The starting design is an antibody Fv directed at a bacterial DUF2442 domain-containing protein. Nothing here has been assayed: the structures and all effects on binding are a model's predictions.

Target sequence: MLLDVVKVTPSEHRWLVLDFENGEKRCFDMRPLLDQKPWDRIKSATLFERVFIENGTVAWPGNIDIAPETLYDLSVPVPS

Starting design: VH: QVQLVQSGAEVKKPGASVKVSCKASGYTFTDDLMHWVRQAPGQGLEWMGYINPLTGETKYNEKFKGKATMTSDTSASTAYMELSSLRSDDTAVYYCARYVEDDDEYTSYWGQGTTVTVSS VL: DIVMTQSPSTLSASVGDRVTITCKASQSVIIFVAWYQQKPGKAPKLLISDASNLQSGVPSRFSGSGSGTEFTLTISSLQPDDFATYFCQQDENIPRTFGQGTKLEIK

Predicted complex (target, then binder):
């Protein structure tokens, strides 16, 4: 079903390293989204790095977030 | 067009402090993090930390906490790094650097470097 | 801290040679490795980001590969302008760390 994100680490490359509640670590490329509303508002490095975990997903100040299933479905696994 | 211009070389005695500046032009100063990297003579590169000029928040390499203090002045588009209680092993070239990600194109811009020499 | 270990530390080669520089991370850095070129008295220049993404304006003879803990930089046919010191860097975790460098010298 839906997996919660429990930790997010932003990259200046606009990737997110995501730790999911099931122990998986996945990598999400935000760059395709940063030209679309509402994520165009957090395109700058100084705003992008302000990402945090809220309600089991990633969010930014200004009520900007991403659905957890989008993060899981479009991310790639990270080898441990 | 994008330029990071650093202050000139400094010669200091042990125990003194130094403040290196990095003036940015050609982009919106508050859009990107400003990093500092050092290189001791004949040595490799060492990441020191960064400042977020929009928020004033900093992230330091633990090795340099208490040694380095990073600040910025947004009205002057200038980042600063102050080194305190200088020792001879603080002798190095200090770079400011900006990393840019724009539509799948990653690049970096570096200042010319500031040589700090600490000698008795 | 993630330790990045480059090999070799010094490499002697001739114009036209194929050279490979390896960087090993002490733990997985996924794909978040950059390669820099540095010439004496100059700031480092970014060549490769995200393990394999060639930077704009960098000659196509440069390439990068790897994931996890092992990464390589390859120069397919060495040119006179390529004699320099090369560094890998990870930015998966803070502190960001560089390899110790590989000095590429003319034979």
């Amino acid at each position: 079903m839906l997996l919660d994100v429990v930790k997010v680490t932003p990259s200046e490359h606009r990737w997110l390293v995501l730790d999911f509640e099931n122990g998986e670590k996945r990598c999400f490329d935000m760059r395709p989204l940063l030209d679309q509303k509402p994520w165009d508002r957090i395109k700058s490095a100084t705003l992008f790095e302000r990402v945090f975990i809220e309600n089991g997903t990633v969010a930014w100040p200004g009520n900007i977030d991403i659905a957890p299933e989008t993060l899981y479905d479009l991310s790639v696994p990270v080898p441990s | 067009q994008v330029q990071l211009v650093q202050s000139g070389a400094e010669v200091k005695k042990p125990g003194a402090s130094v403040k290196v500046s990095c003036k940015a032009s050609g982009y919106t100063f508050t859009d990107d993090l400003m990093h500092w990297v050092r290189q001791a003579p004949g040595q490799g590169l060492e990441w020191m930390g960064y400042i977020n000029p929009l928020t004033g928040e900093t992230k330091y390499n633990e090795k340099f906490k208490g040694k380095a203090t990073m600040t910025s002045d947004t009205s002057a588009s200038t980042a600063y790094m102050e080194l305190s209680s200088l020792r001879s092993d603080d002798t190095a070239v200090y770079y400011c650097a900006r990393y840019v990600e724009d539509d799948d194109e990653y690049t970096s811009y570096w200042g010319q470097g500031t040589t700090v020499t600490v000698s008795s | 801290d993630i330790v990045m270990t480059q090999s070799p530390s010094t490499l002697s080669a001739s114009v036209g040679d194929r050279v490979t520089i390896t960087c090993k991370a002490s733990q997985s850095v996924i794909i978040f490795v950059a390669w820099y070129q540095q010439k004496p008295g100059k700031a480092p220049k970014l060549l490769i980001s995200d393990a394999s993404n060639l930077q704009s304006g960098v000659p196509s003879r440069f390439s990068g590969s790897g994931s996890g803990t092992e990464f390589t930089l390859t120069i397919s046919s060495l040119q006179p302008d390529d004699f320099a010191t090369y560094f890998c860097q990870q930015d998966e975790n803070i502190p960001r760390t560089f390899g110790q460098g590989t000095k590429l010298e003319i034979k």

Residues are numbered sequentially along each chain, not by an antibody scheme. The first two heavy-chain CDR loops sit against the largely helical target stretch from S44 to R50, while the acidic CDR-H3 reaches target H13, R14 and R31. The light chain covers target strand residues W15 and V17, and both chains meet the target loop bearing E12 and H13. Each trial is compared with the baseline, the best design so far.

## Trial 1: serine at heavy 52

What N to S at heavy position 52 does to predicted binding is reduce it sharply. In CDR-H2, the asparagine hydrogen-bonds to target E49 and the backbone of target T46. With serine, the Fv cannot be placed reliably, perhaps because the shorter side chain cannot bridge those partners.

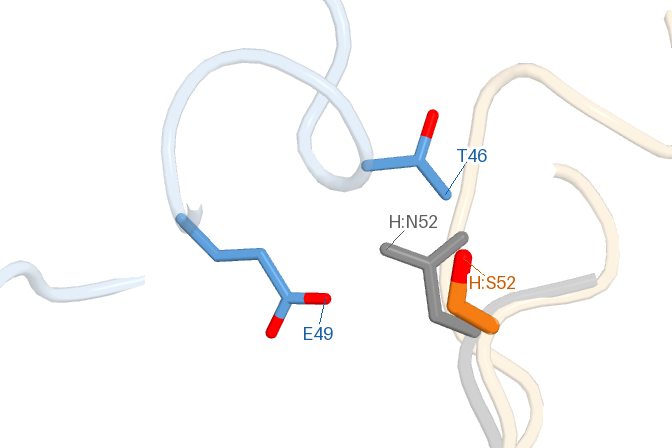
N to S at heavy 52 beside target T46 and E49, with the old side chain gray, the new one orange and target residues blue. Each close-up shows one of several predicted models, with close polar atoms joined by dashes; the discussion ignores those that don't recur across predictions.

## Trial 2: tyrosine at heavy 102

D to Y at heavy position 102 appears to impair predicted binding. Neither residue keeps a steady hold on the target from this CDR-H3 position. Elsewhere, light D50 gains a salt bridge to target R31 and heavy L33 loses touch with target E49, but the contacts offer no clear explanation.

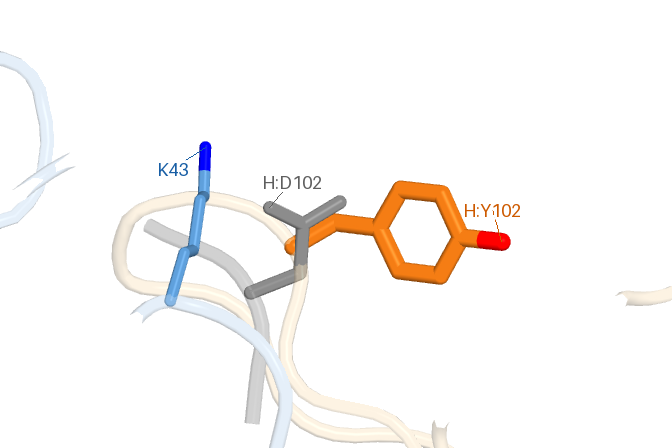
D to Y at heavy 102, with target K43.

## Trial 3: light 28 and 30

Modeled here are S to E at light position 28 and I to M at light position 30, and together they appear to impair binding. Light 28 trades a hydrogen bond to the backbone of target P79 for simple packing. Light 30 keeps target V78 but moves from target V17 to C27. Either CDR-L1 swap could be responsible.

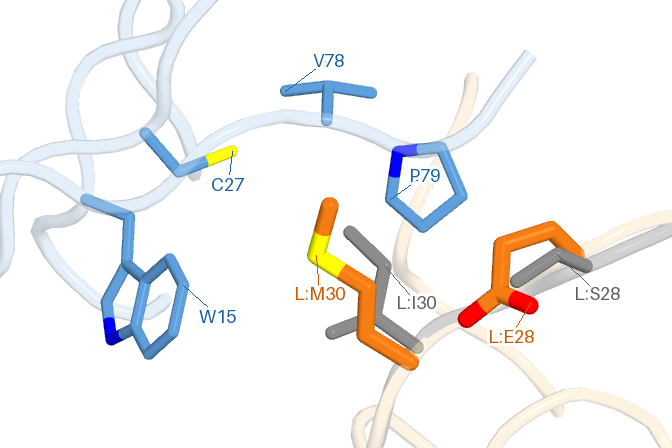
S to E at light 28 and I to M at light 30 near target W15, C27, V78 and P79, with the old binder overlaid on the new pose.

## Trial 4: heavy 52 and light 50

Scoring N to L at heavy position 52 with D to F at light position 50 predicts poorer binding. Leucine loses the asparagine's bonds to target T46 and E49, and the CDR-L2 phenylalanine touches target H13 without the aspartate's hydrogen bond. The Fv shifts, breaking backbone bonds from heavy T30 and D31 to target T46 and A45, respectively. Both swaps remove polar anchors, so both may contribute.

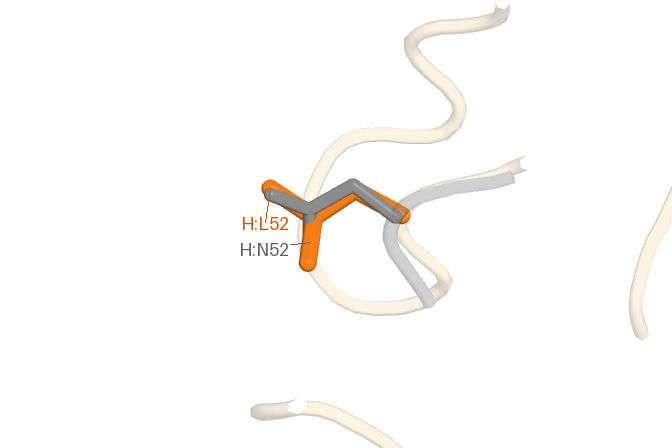
N to L at heavy 52, with the old binder overlaid on the new pose and no target residue near enough to draw.

## Trial 5: threonine at heavy 52

N to T at heavy position 52 leaves the Fv a far weaker predicted binder, with no dependable placement on the target. Threonine, like serine, offers a short hydroxyl side chain. Polarity alone seems insufficient: linking target T46 and E49 probably takes the reach and geometry of asparagine's amide.

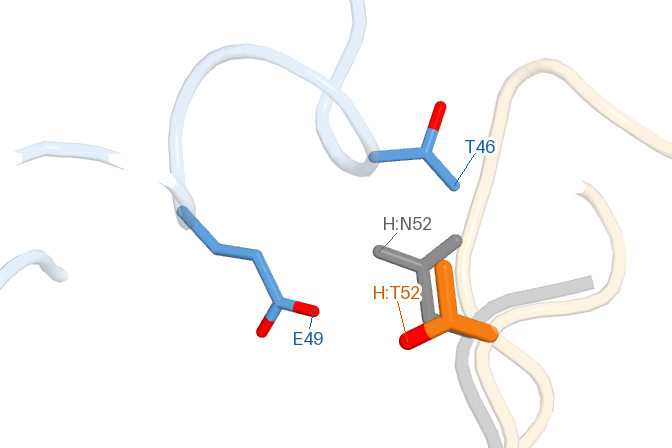
N to T at heavy 52, overlaid on the earlier pose beside target T46 and E49.

## Trial 6: glycine at light 30

What I to G at light position 30 does to modeled binding is weaken it greatly. Isoleucine rests against target V17 and V78, whereas the glycine variant finds no convincing pose. Removing the side chain probably gives up hydrophobic burial and may also loosen CDR-L1.

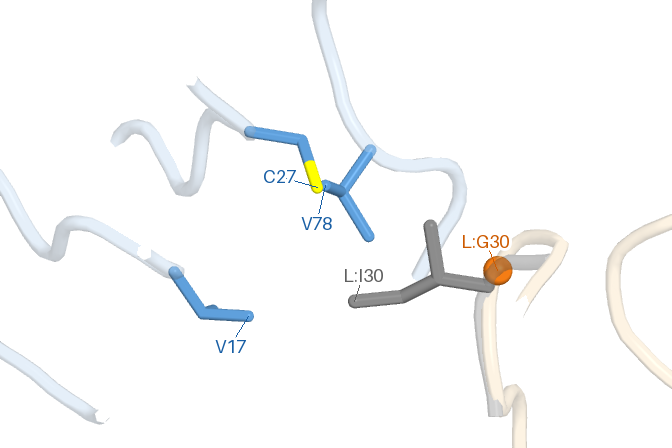
I to G at light 30, overlaid on the earlier pose beside target V17, C27 and V78.

## Trial 7: tyrosine at heavy 33

L to Y at heavy position 33 appears to impair predicted binding severely. This CDR-H1 leucine nestles among target E12, T46 and E49. With tyrosine the arrangement of the complex becomes uncertain, plausibly because the ring is too bulky for that space.

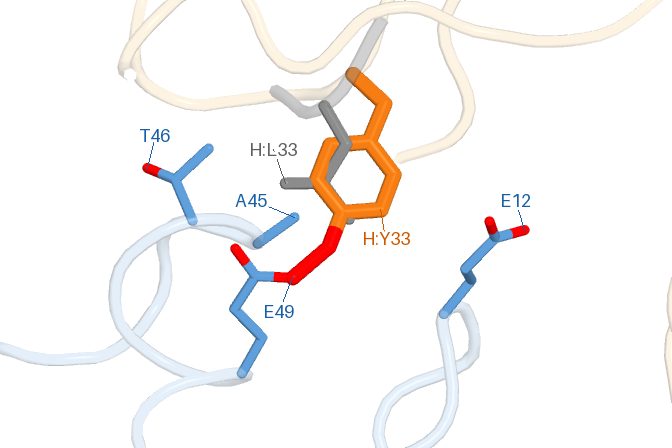
L to Y at heavy 33, among target E12, A45, T46 and E49.

## Trial 8: lysine at heavy 33

The swap modeled here is L to K at heavy position 33, and it appears to impair binding greatly. A positive charge might seem suited to target E12 and E49, yet no trustworthy pose emerges. Stripping water from lysine and giving up leucine's fit may cost more than the attraction returns. The starting design is still the baseline.

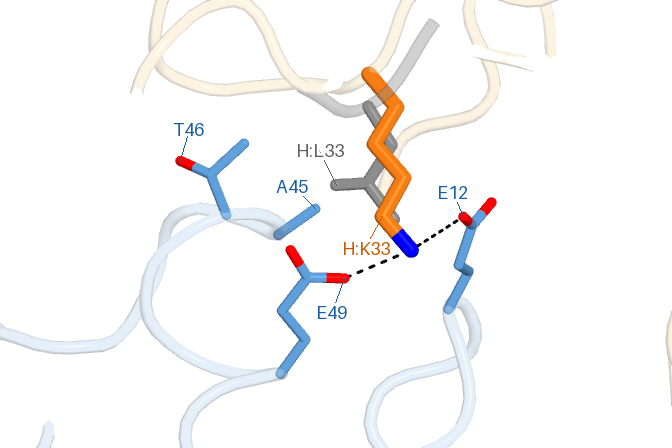
L to K at heavy 33, among target E12, A45, T46 and E49.

## Trial 9: phenylalanine at heavy 104

Scoring D to F at heavy position 104 predicts far better binding. The CDR-H3 aspartate forms a salt bridge with target R31, while phenylalanine lies against both target R31 and P32. Arginine's flat head and aliphatic stem, together with a proline ring, make a good surface for an aromatic group, which may explain the gain in this setting. Heavy F104 joins the baseline.

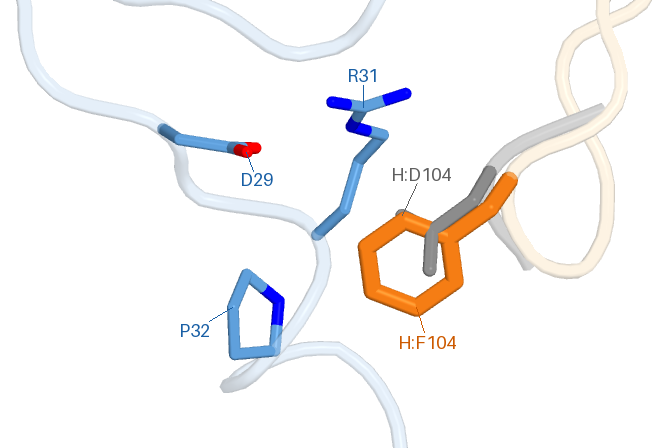
D to F at heavy 104, with target D29, R31 and P32.

## Trial 10: proline at heavy 104

F to P at heavy position 104 leaves the Fv a much weaker binder in the prediction. Contact with target R31 and P32 disappears, and heavy H35 no longer presses against target E12. Proline supplies neither an aromatic face nor a salt bridge, and it may also distort the loop.

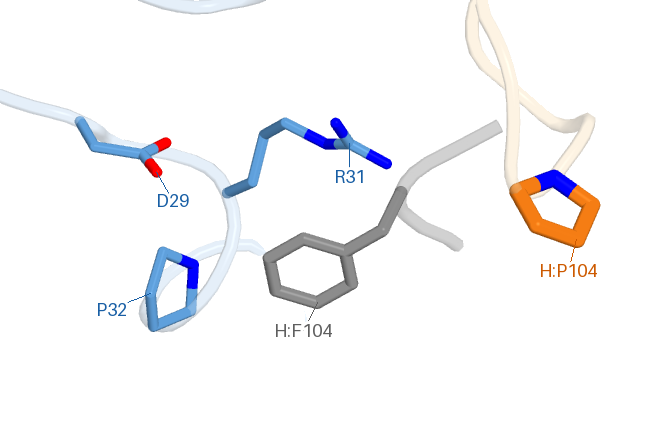
F to P at heavy 104, with target D29, R31 and P32.

## Trial 11: isoleucine at heavy 54

What L to I at heavy position 54 does to computed binding is reduce it steeply. Both isomers touch target T46 and L47 from CDR-H2. Heavy P53 gains contact with target T46, while light I30 and F32 lose target V78 and C27, respectively. Branching closer to the backbone might nudge the Fv, but the contacts do not explain so large a drop.

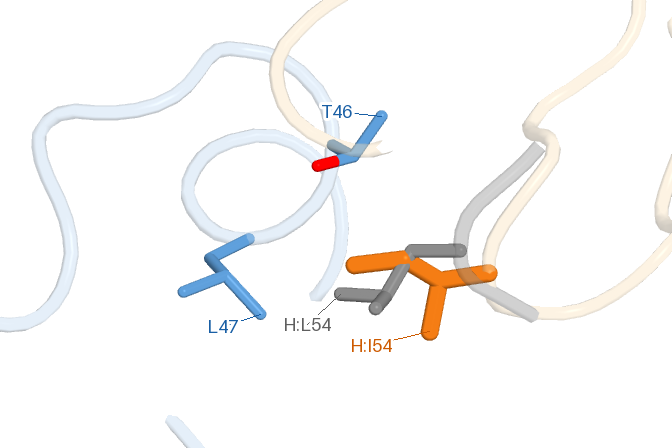
L to I at heavy 54, with target T46 and L47.

## Trial 12: light 92 and 93

E to F at light position 92, with N to L at light position 93, appears to improve predicted binding. In CDR-L3, position 92 exchanges a salt bridge to target K25 for nonpolar contact with target V17 and C27. Light 93, previously without a steady partner, now grazes target T9 and V17. Covering this strand surface may be what helps, though neither swap is tested alone. Both enter the baseline.

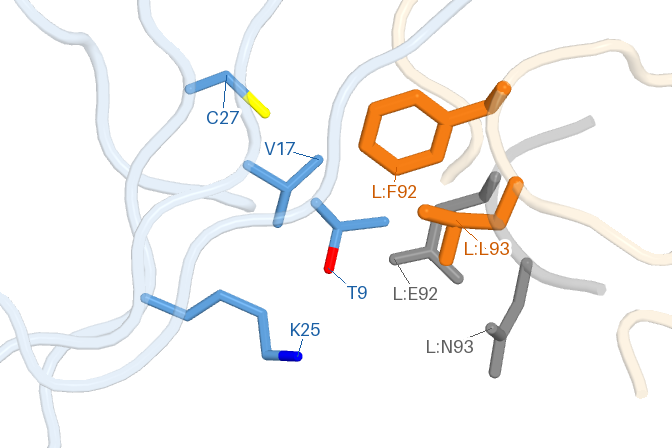
E to F at light 92 and N to L at light 93, with target T9, V17, K25 and C27.

## Trial 13: heavy 99 and 103

Modeled together, Y to F at heavy position 99 and D to R at heavy position 103 appear to leave binding about the same. Arginine replaces a like-charge approach to target D35 with a salt bridge. However, heavy 99 loses its faint touch on target E12, heavy E101 its packing against target R14 and R31, and heavy F104 its contact with target P32. Gains and losses across CDR-H3 may cancel, and neither swap is kept.

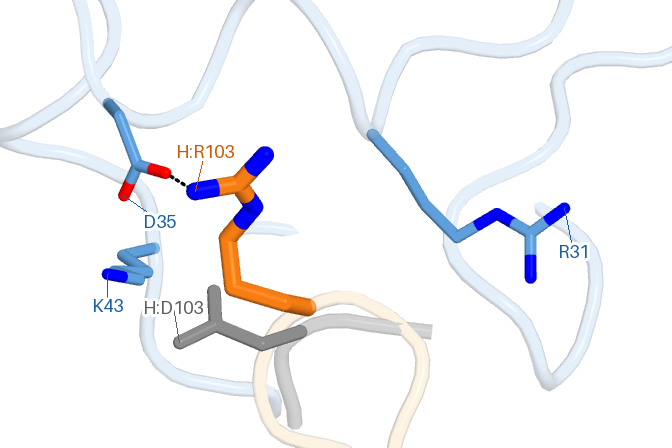
D to R at heavy 103, with target R31, D35 and K43.

## Trial 14: tyrosine at light 96

Scoring R to Y at light position 96 predicts better binding. A hydrogen bond replaces this CDR-L3 residue's salt bridge to target E12. Heavy Y106 now meets target E12, light D91 adds a backbone hydrogen bond with target H13, and light F92 reaches target S11. A closer fit around this loop may outweigh the losses at heavy E101, which include its salt bridge to target R31. Light Y96 is carried forward.

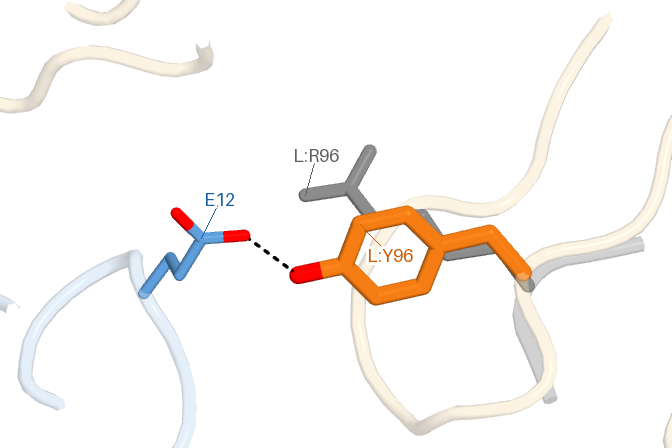
R to Y at light 96, with target E12.

## Trial 15: aspartate at heavy 104

F to D at heavy position 104 leaves the Fv about as good a predicted binder. The salt bridge to target R31 returns in place of the ring's contacts with target R31 and P32, and heavy E101 moves from target H13 to R14. Phenylalanine's large advantage in trial 9 thus seems to depend on context, since the light chain has changed in between. The baseline keeps heavy F104.

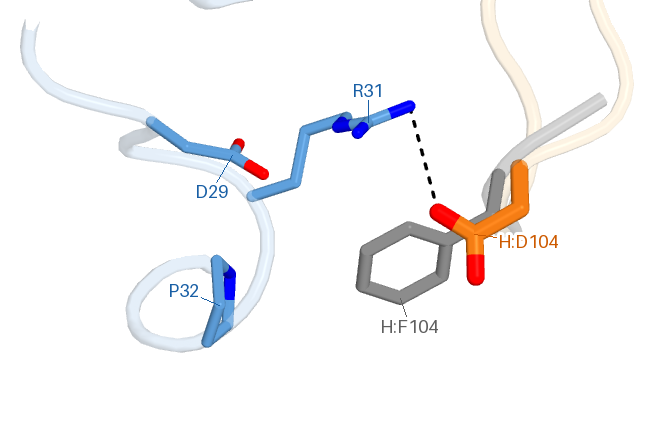
F to D at heavy 104, with target D29, R31 and P32.

## Trial 16: lysine at heavy 33 revisited

What L to K at heavy position 33 does to the current baseline's predicted binding is reduce it. This time lysine forms salt bridges with target E12 and E49, but it lacks leucine's contact with target T46. The penalty is milder than in trial 8, yet the ion pairs apparently still fail to repay the cost of burying a charge.

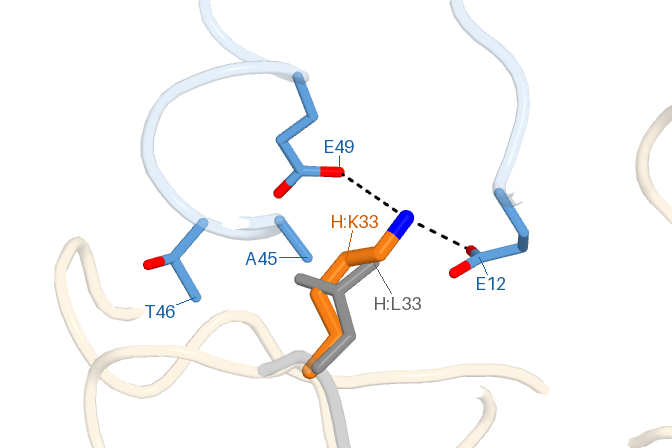
L to K at heavy 33, with target E12, A45, T46 and E49.

## The best design and what the target wants

The best design is the baseline set in trial 14, which carries heavy F104 and light F92, L93 and Y96. It is predicted to bind far better than the start, and its interface is modeled with confidence.

Final design: VH: QVQLVQSGAEVKKPGASVKVSCKASGYTFTDDLMHWVRQAPGQGLEWMGYINPLTGETKYNEKFKGKATMTSDTSASTAYMELSSLRSDDTAVYYCARYVEDDFEYTSYWGQGTTVTVSS VL: DIVMTQSPSTLSASVGDRVTITCKASQSVIIFVAWYQQKPGKAPKLLISDASNLQSGVPSRFSGSGSGTEFTLTISSLQPDDFATYFCQQDFLIPYTFGQGTKLEIK

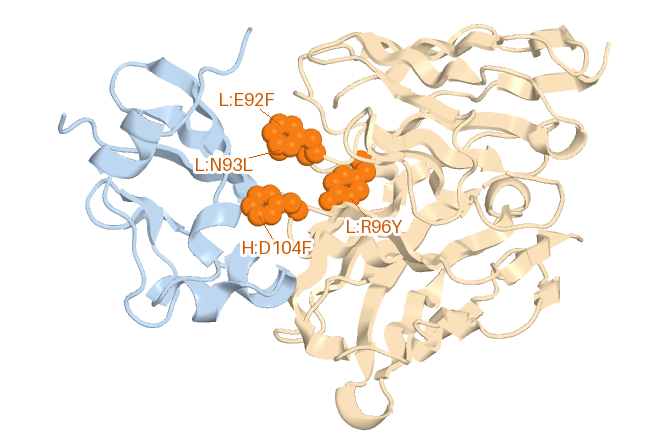
The whole final complex, with the target pale blue, the binder pale orange and side chains that differ from the start as orange spheres.

Against target T46 to E49, the predictions favor a precise fit: asparagine at heavy 52 for its hydrogen bonds, and leucine at heavy 33 and 54. On the target's strand surface they favor hydrophobic cover, from isoleucine at light 30 and the phenylalanine and leucine pair at light 92 and 93. At target E12 they prefer tyrosine to arginine at light 96, while light D50 and D91 supply hydrogen bonds to target H13. Beside target R31, heavy 104 does best with phenylalanine in the starting context, though aspartate serves about equally with the final light chain.

The predictions disfavor short hydroxyl side chains at heavy 52, tyrosine or lysine at heavy 33, isoleucine at heavy 54, tyrosine at heavy 102, proline at heavy 104 and glycine at light 30. Adding a salt bridge brings no dependable predicted gain, so even beside this target's charged residues, shape and hydrogen-bond geometry look like better guides than opposite charge alone.